# Binder design against an autophagy-related protein from Paramecium

The target is an autophagy-related protein from Paramecium.

Target sequence: MQKQKTQTYKESHNLEERKKRVQEQLAKYPEMIPIIVEKIPGCKLPQLQKVKFLVNSSFCFNEFKNTIKKKLNLDEKTSTLFMYCGKTLMNEHEKLKKIYDQYKDPEDGFLYLQYADAETFGF

Starting minibinder sequence: QNLNEMLNFDQFMTLLFNYLPVDDGPEEERKYKRVHDALVRAAGSRDGTVTAAVALRAIRRLARQQ

Predicted starting complex, target first:
């Protein structure tokens, strides 16, 4: 039986599918940012059942981080959630539009974020 | 978000997406259209809109059910 690994979004959707979905979402909602949010392997937090989000570009990152904390059943004030883009730890003061412009995947246009319950799960 | 702002369906969806994941499929959009229609009906709206306050309460309830 199984497995040990959950499939990432890129593993379950090929490049053409991912590009098409970004194009469709941005055509209909041009002010929004398409985001994939996945757990860092090995951390104890639950894997989100649904990983795709479409968030207004006017959000600060902390607002989106709080949404993810709520989906994970974590307290907004007392819980610490670490979120990464690649090897970079995201912080609460960054604007989501700036993060998207700087870190979006150049091939498909999604912003890929990962989360962990401890900083040591990053690089 | 201005809580007194009136939201049509597309504006409701952009607000909703900030708090709920997006599924890829026409069934998901139809589900949320039914939610918005019910809110419009319950508010007695004549122009197909509801306030952001009403919309956010519904969205928060949906998010808790996930």
């Amino acid at each position: 039986m199984q497995k040990q690994k959950t499939q990432t979004y890129k593993e379950s959707h090929n490049l053409e599918e991912r590009k098409k979905r970004v194009q469709e979402q941005l055509a209909k909602y041009p002010e929004m940012i398409p985001i994939i949010v996945e757990k860092i392997p090995g951390c104890k937090l639950p894997q989100l059942q649904k990983v795709k989000f479409l968030v207004n570009s006017s959000f600060c990152f902390n607002e989106f981080k709080n949404t993810i904390k709520k989906k994970l059943n974590l307290d907004e004030k007392t819980s610490t959630l670490f979120m990464y883009c690649g090897k970079t730890l995201m912080n609460e003061h960054e604007k989501l539009k700036k993060i998207y412009d700087q870190y979006k995947d150049p091939e498909d246009g999604f912003l890929y974020l990962q989360y962990a319950d401890a900083e040591t799960f990053g690089f | 978000q201005n809580l007194n702002e009136m939201l049509n369906f597309d504006q409701f969806m952009t607000l909703l997406f900030n708090y709920l994941p997006v599924d890829d499929g026409p069934e998901e959009e139809r589900k949320y259209k039914r939610v918005h229609d019910a809110l419009v009906r319950a508010a007695g709206s004549r122009d197909g809109t509801v306030t952001a306050a009403v919309a956010l309460r519904a969205i928060r309830r949906l998010a808790r059910q996930q």

All structures and binding outcomes described here are computed predictions, and none has been measured.

Round 1. The binder receives N18L, D24G and A63E. Its Asn18 hydrogen-bonds to the backbone of target Asn56 and rests against Phe59, its Asp24 forms salt bridges with target Arg21 and Lys52, and its Ala63 has no lasting contact. The changes seem to hurt predicted binding and are dropped. The variant cannot be placed reliably on the target. Losing the salt bridges is a plausible cause, though no mutation is isolated.

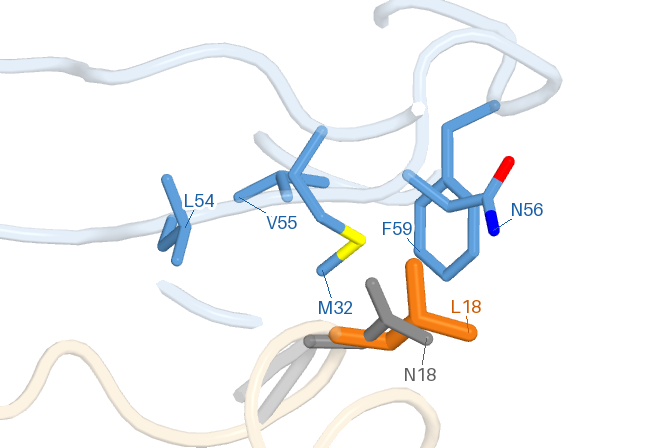
N18L overlaid on the earlier pose near target Asn56 and Phe59, with the old side chain gray, the new one orange and target residues blue. In every panel, a dashed line is a polar contact in that particular model; the text goes by what most predictions agree on, which may be fewer bonds.

Round 2. K31Y replaces a lysine in the binder's second helix that makes no steady contact with the target. Against the starting design, it is predicted to give a poorer binder and is discarded. No dependable binding pose emerges, and the contacts do not explain why.

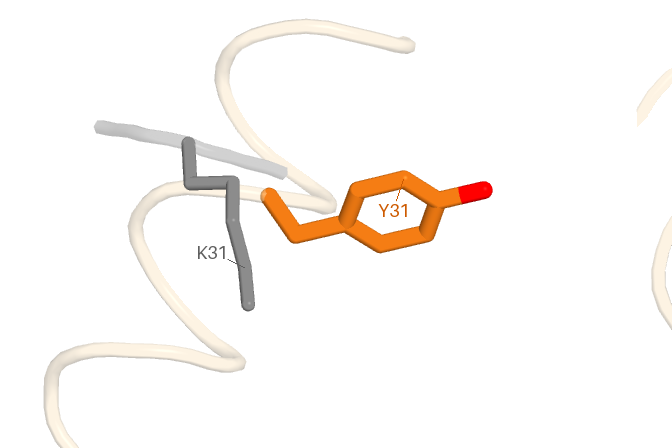
K31Y, with no target residue near enough to draw.

Round 3. P21D and D23E alter the loop after the binder's first helix, where Pro21 lies against target Lys50, Phe53 and Lys71, and Asp23 pairs with target Lys50. With both engineered in, the target is expected to find the binder a looser partner, so neither stays. The new arrangement is uncertain. A carboxylate may substitute poorly for proline's nonpolar ring, but the longer acid at position 23 could also contribute.

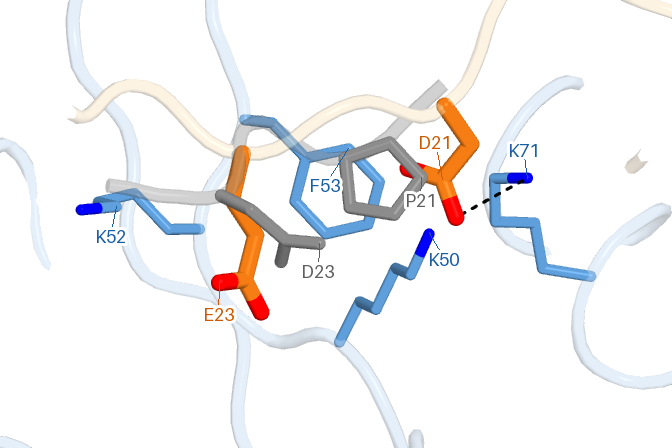
P21D and D23E with target Lys50, Lys52, Phe53 and Lys71.

Round 4. P21R alone replaces the binder proline that meets target Lys50, Phe53 and Lys71. Predicted affinity falls sharply, and the starting design stands. With no trustworthy pose, the reason is an inference: a long, positive side chain probably suits neither the aromatic ring nor the nearby lysines.

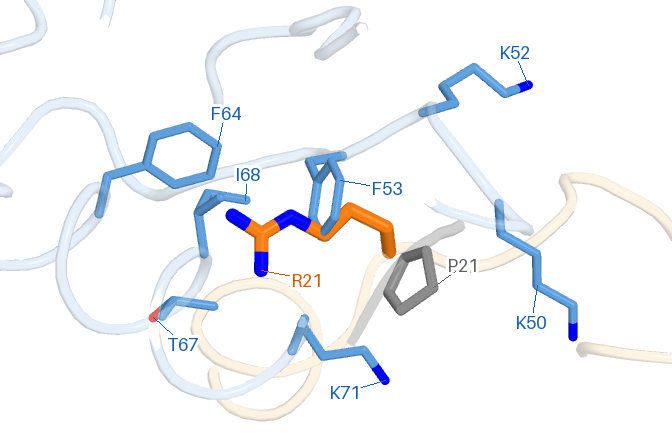
P21R overlaid on the earlier pose, with target Lys50, Phe53, Phe64, Thr67 and Lys71.

Round 5. D23N removes the charge from the binder aspartate that forms a salt bridge with target Lys50. Computed affinity rises, making this the best design so far. Binder Asn23 hydrogen-bonds to target Lys71 and to the backbone of Lys50 and Lys52, while lying against Lys50 and Phe53. An amide can donate hydrogen bonds where a carboxylate cannot, which likely explains the gain. The pose also shifts: binder Asp10 pairs with target Lys28, and binder Pro21 reaches target Val55. Binder Thr14 loses its packing against target Tyr29 and Met32, and binder Asn18 trades its bond to the backbone of target Asn56 for another to the same residue.

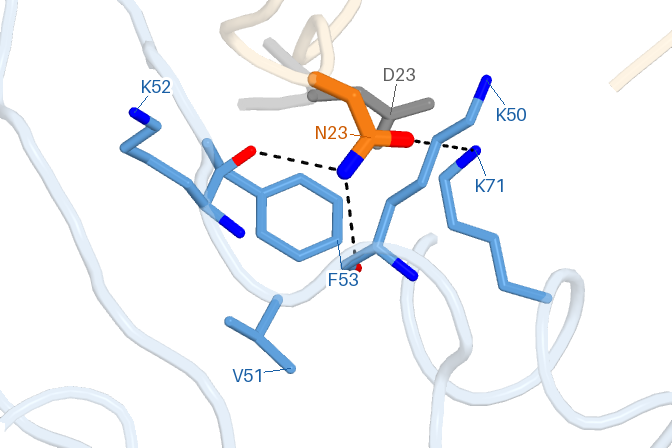
D23N with the old binder overlaid on the new pose, beside target Lys50, Lys52, Phe53 and Lys71.

Round 6. Y19M and P21Y come together. Binder Tyr19 only grazes target Phe59, while binder Pro21 now sits among target Val55, Phe59, Phe64 and Thr67. Owing to the pair, the modelled complex weakens greatly, and both are rejected. No clear pose is found. Tyrosine may be too large or polar for this mostly hydrophobic pocket, although Y19M cannot be cleared.

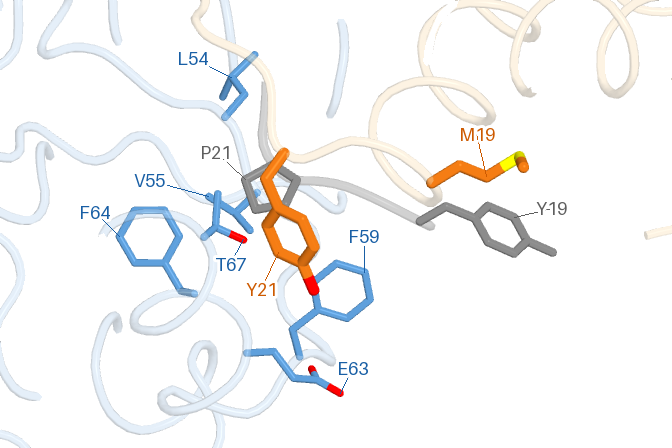
P21Y and Y19M with target Val55, Phe59, Phe64 and Thr67.

Round 7. P21I replaces the binder proline in that pocket, and N23P replaces the asparagine bonded to target Lys50, Lys52 and Lys71. The changes seem to hurt predicted binding badly and are set aside. The variant's placement is unresolved. Proline lacks asparagine's hydrogen-bonding side chain and constrains the backbone, which could account for the loss, but this round does not separate the mutations.

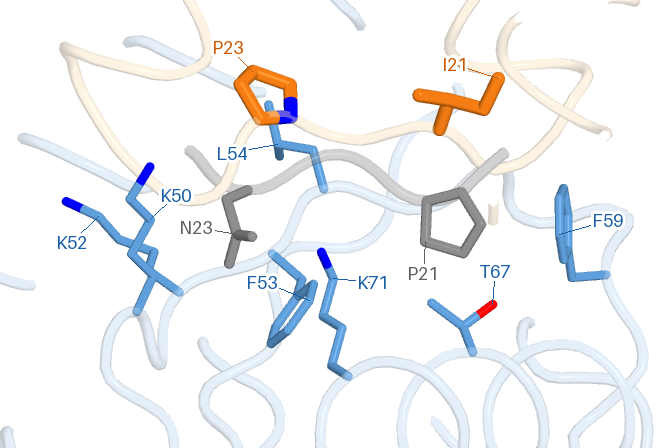
N23P and P21I overlaid on the earlier pose, with target Lys50, Lys52, Phe53, Phe59 and Lys71.

Round 8. N4G removes a side chain near the binder's N-terminus that has no regular contact with the target. Against the best design so far, it is predicted to leave binding about the same and is not kept. Binder Gly4 also stays out of the interface, which probably explains the indifference.

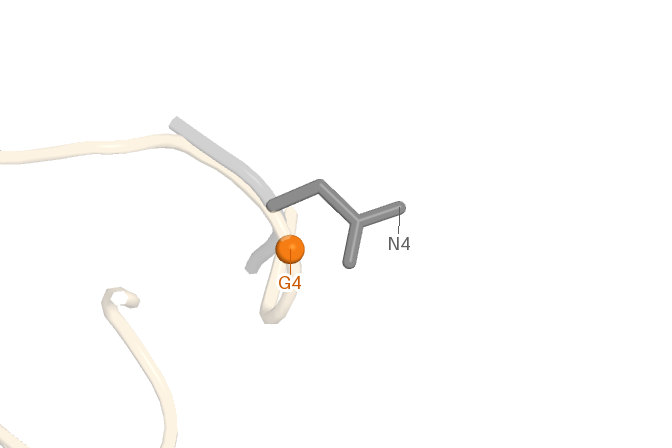
N4G, with no target residue within drawing distance.

Round 9. N18K replaces the binder asparagine that hydrogen-bonds to target Asn56. The target is expected to find this an essentially unchanged partner, and the mutation is not adopted. Binder Lys18 only brushes target Asn56 and Phe59, and the backbone of binder Gln66 loses a hydrogen bond to target Lys70. Neither lost bond appears to contribute much.

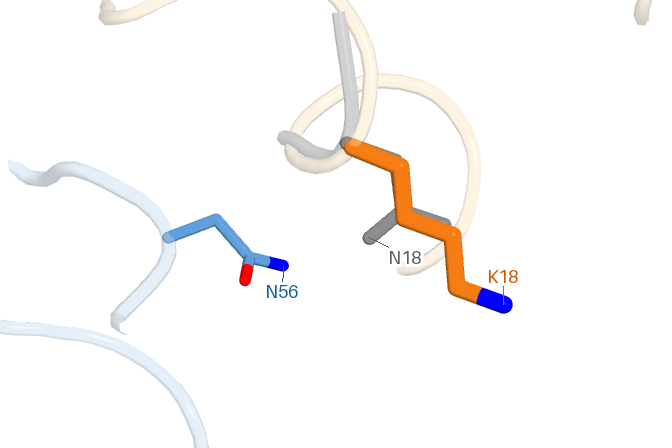
N18K beside target Asn56.

Round 10. The mutations are D10S, N18E and D24L. Binder Asp10 pairs with target Lys28, and binder Asn18 bonds to target Asn56. Binder Asp24 forms a salt bridge with target Arg21, hydrogen-bonds to Gln25 and the Lys52 backbone, and touches Leu54. Predicted affinity falls steeply, and all three are dropped. No reliable contacts can be read. Leucine cannot reproduce aspartate's polar interactions at position 24, a likely cost, though the other mutations may add to it.

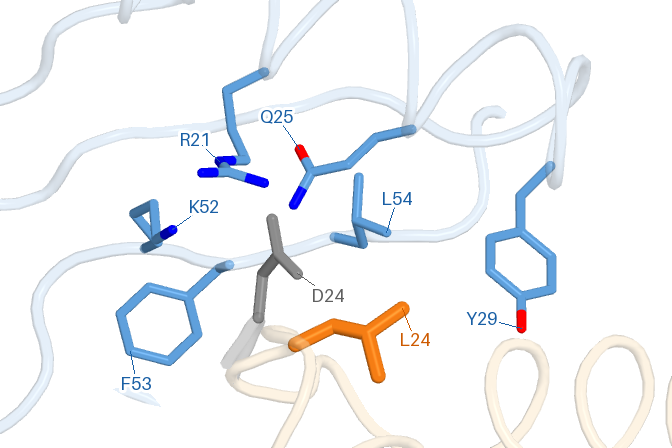
D24L with target Arg21, Gln25, Lys52 and Leu54.

Round 11. T14S and P21I change binder Thr14, which skims target Tyr29, and binder Pro21, which lies against target Val55, Phe59, Phe64 and Thr67. For this variant, computed affinity rises greatly, and it becomes the best design so far. Both new residues keep their predecessors' partners, while binder Glu28 gains contact with target Lys50 and binder Asp24 leaves target Leu54. Branched, nonpolar isoleucine may fill the pocket more fully than proline, though T14S could share the credit. The result also points to N23P as the likelier problem in round 7.

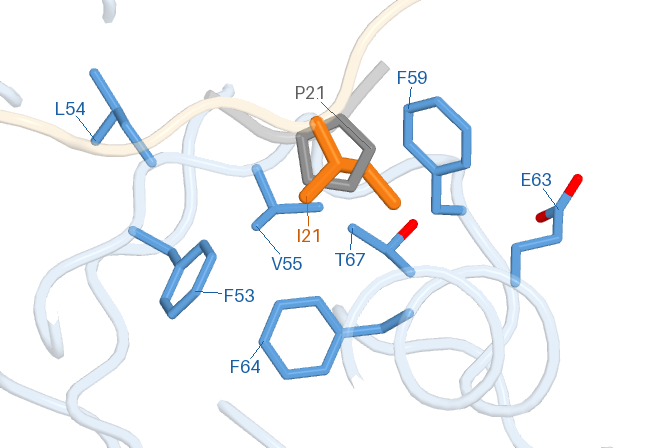
P21I with target Val55, Phe59, Phe64 and Thr67.

Round 12. N18T and I21H replace the binder's hydrogen-bond partner for target Asn56 and its isoleucine in the pocket. Owing to these mutations, the predicted complex weakens markedly, and neither is retained. Binder Thr18 barely reaches target Asn56 and Phe59. Binder His21 keeps the pocket contacts, touches target Glu63 and hydrogen-bonds to Thr67. Since the Asn56 bond seems dispensable in round 9, the likelier cost is burying a polar ring, which the new hydrogen bond may not repay.

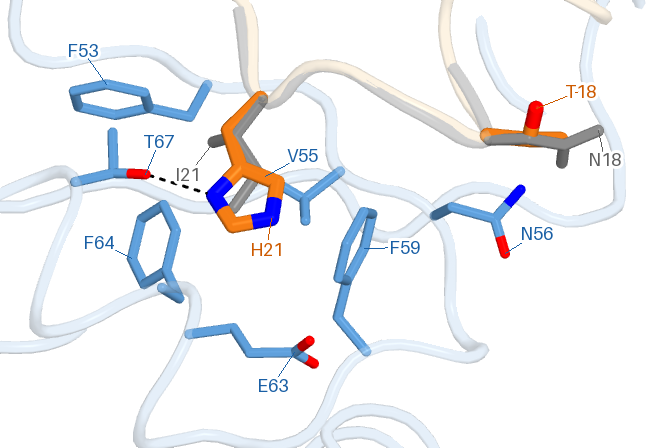
I21H and N18T with target Val55, Asn56, Phe59, Glu63, Phe64 and Thr67.

Round 13. N2D changes a residue near the binder's N-terminus with no stable target contact. It seems to do next to nothing for predicted binding and is left out. Binder Asp2 likewise finds no partner, so its charge probably matters little.

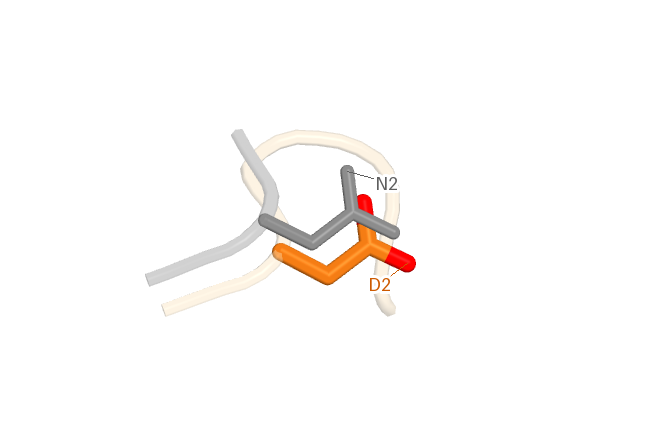
N2D, with no target residue close enough to show.

Round 14. F17G, N18K and L20I are made together. Binder Phe17 rests on target Tyr29, Met32 and Leu54, binder Asn18 bonds to target Asn56, and binder Leu20 grazes target Phe59. The trio is predicted to give a better binder and becomes the best design so far. All three new residues touch the target only lightly. Binder Ser14 gains a hydrogen bond to target Glu31, while binder Glu28 loses contact with target Lys50. Removing the bulky ring may let the first helix settle differently, but the contacts do not fully explain the gain. N18K alone is neutral in round 9, which hints that the other mutations matter more.

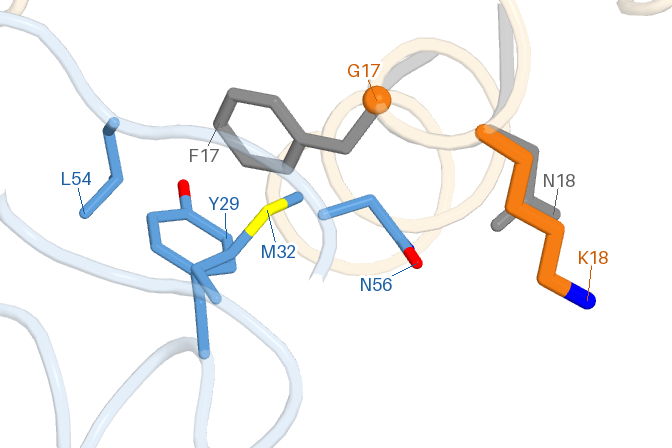
F17G and N18K with target Tyr29, Met32, Leu54 and Asn56.

Round 15. N23D restores aspartate where binder Asn23 bonds to target Lys71 and the backbone of Lys50 and Lys52. The target is expected to find this a looser partner, so asparagine stays. Binder Asp23 still lies against target Lys50 and Phe53 but loses those hydrogen bonds, and new contacts from binder Asp24 to target Phe53 and Leu54 apparently do not compensate. As in round 5, the amide seems more useful than a negative charge, even among lysines.

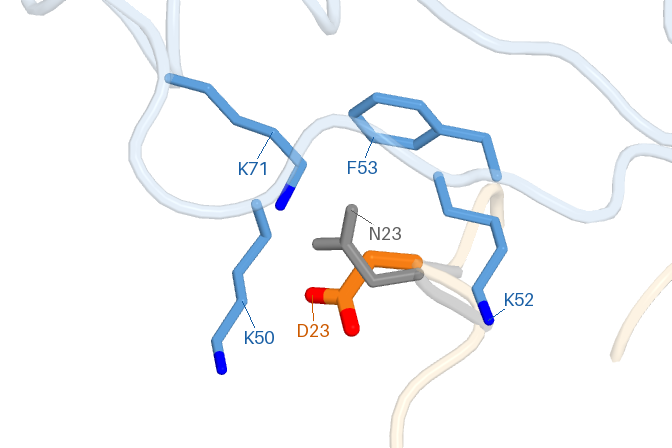
N23D with target Lys50, Lys52, Phe53 and Lys71.

Round 16. D10S and Y19R modify the binder's first helix, where Asp10 now hydrogen-bonds to target Tyr29 and Tyr19 lightly touches target Phe59. Modelled affinity drops sharply, and both are discarded. No convincing pose remains to show why. D10S also appears in the large loss of round 10, so the aspartate may matter, but neither round tests it alone.

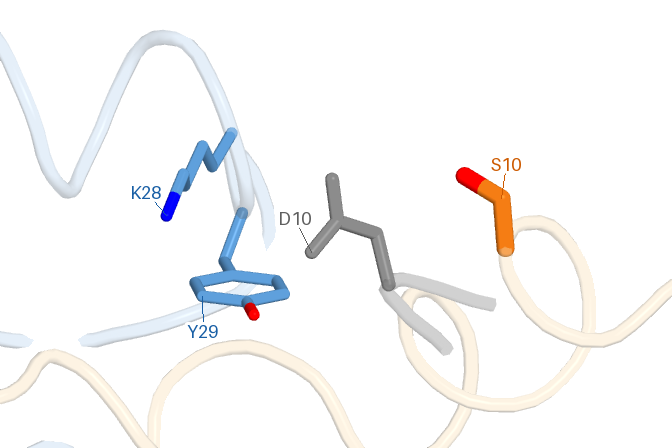
D10S overlaid on the earlier pose, with target Lys28 and Tyr29.

Round 17. The binder receives D10K, D24Q and Q66G. Its Asp10 bonds to target Tyr29, its Asp24 engages target Arg21, Gln25 and Lys52, and its Gln66 skims target Lys70. Predicted affinity falls relative to the best design so far, which stands. Binder Lys10 rests against target Lys28 and Tyr29 without the hydrogen bond, and binder Gly66 has no steady contact. Binder Gln24 keeps the backbone bond to target Lys52 but loses the Arg21 salt bridge and Gln25 hydrogen bond. These losses probably outweigh a new salt bridge between binder Glu29 and target Lys28.

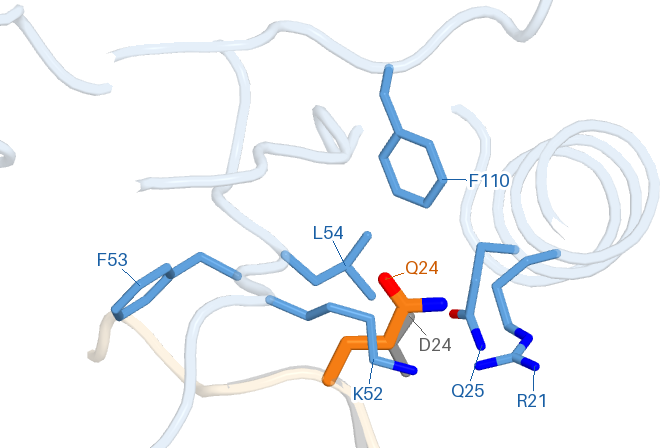
D24Q with target Arg21, Gln25 and Lys52.

Round 18. N23H and D24V replace the binder asparagine bonded to target Lys50, Lys52 and Lys71 and the aspartate bonded to target Arg21, Gln25 and Lys52. Owing to the pair, the computed complex weakens greatly, and neither is kept. Binder His23 still bonds to target Lys71 but no longer to the backbone. Binder Val24 keeps its backbone bond and gains contact with target Phe53 and Leu54, yet loses the polar links to Arg21 and Gln25. Added nonpolar contact seems a poor exchange for these interactions.

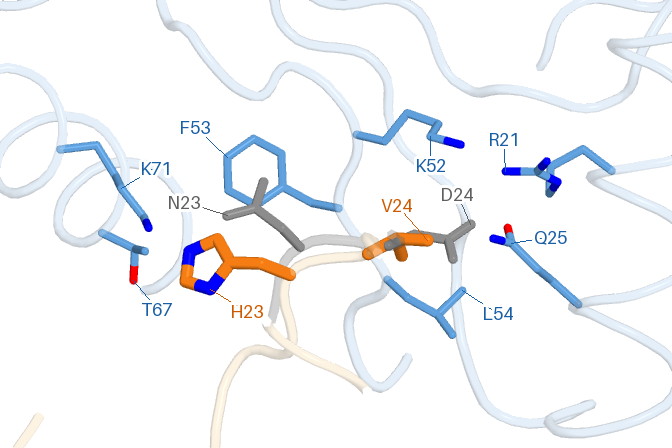
D24V and N23H with target Arg21, Gln25, Lys52, Phe53, Leu54 and Lys71.

The best design overall comes from round 14. It carries T14S, F17G, N18K, L20I, P21I and D23N, has a confidently modelled interface, and is predicted to bind far better than the starting design.

Final sequence: QNLNEMLNFDQFMSLLGKYIIVNDGPEEERKYKRVHDALVRAAGSRDGTVTAAVALRAIRRLARQQ

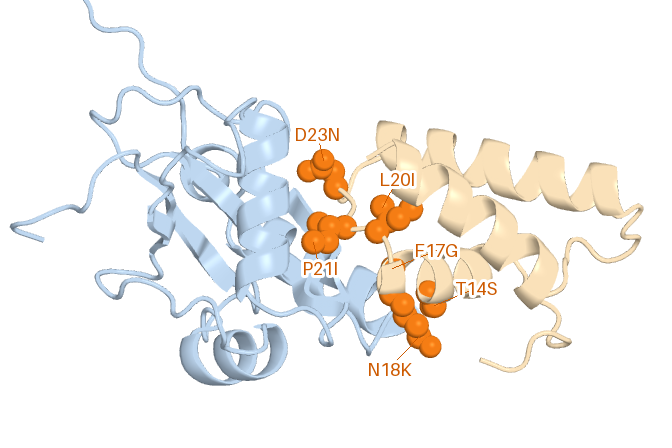
The final complex, with the target pale blue, the binder pale orange and side chains that differ from the start as orange spheres.

The predictions favor a binder whose residues 21 to 24 lie along the target strand from Lys52 to Val55, with backbone hydrogen bonds from binder Val22 to target Leu54 and from binder Asp24 to target Lys52. At binder position 21, they favor a nonpolar side chain such as isoleucine for the target's Val55, Phe59, Phe64 and Thr67 pocket. At position 23, they favor asparagine, which bonds to target Lys71 and the backbone of Lys50 and Lys52; this is the best-supported preference, tested alone in both directions. At position 24, they favor aspartate facing target Arg21 and Gln25, although every replacement comes with other mutations.

Around that loop, binder Asp10 and Met13 meet target Tyr29, binder Ser14 bonds to target Glu31, and binder Glu27 pairs with target Lys50. Binder positions 2, 4 and 18 tolerate the single mutations tried, and position 17 does not appear to need an aromatic ring. The predictions argue against charged or aromatic side chains at binder position 21, against giving up Asn23 or Asp24 and, less firmly, against replacing Asp10. They also caution against assuming that a residue outside the interface is free to change, since K31Y lowers predicted binding.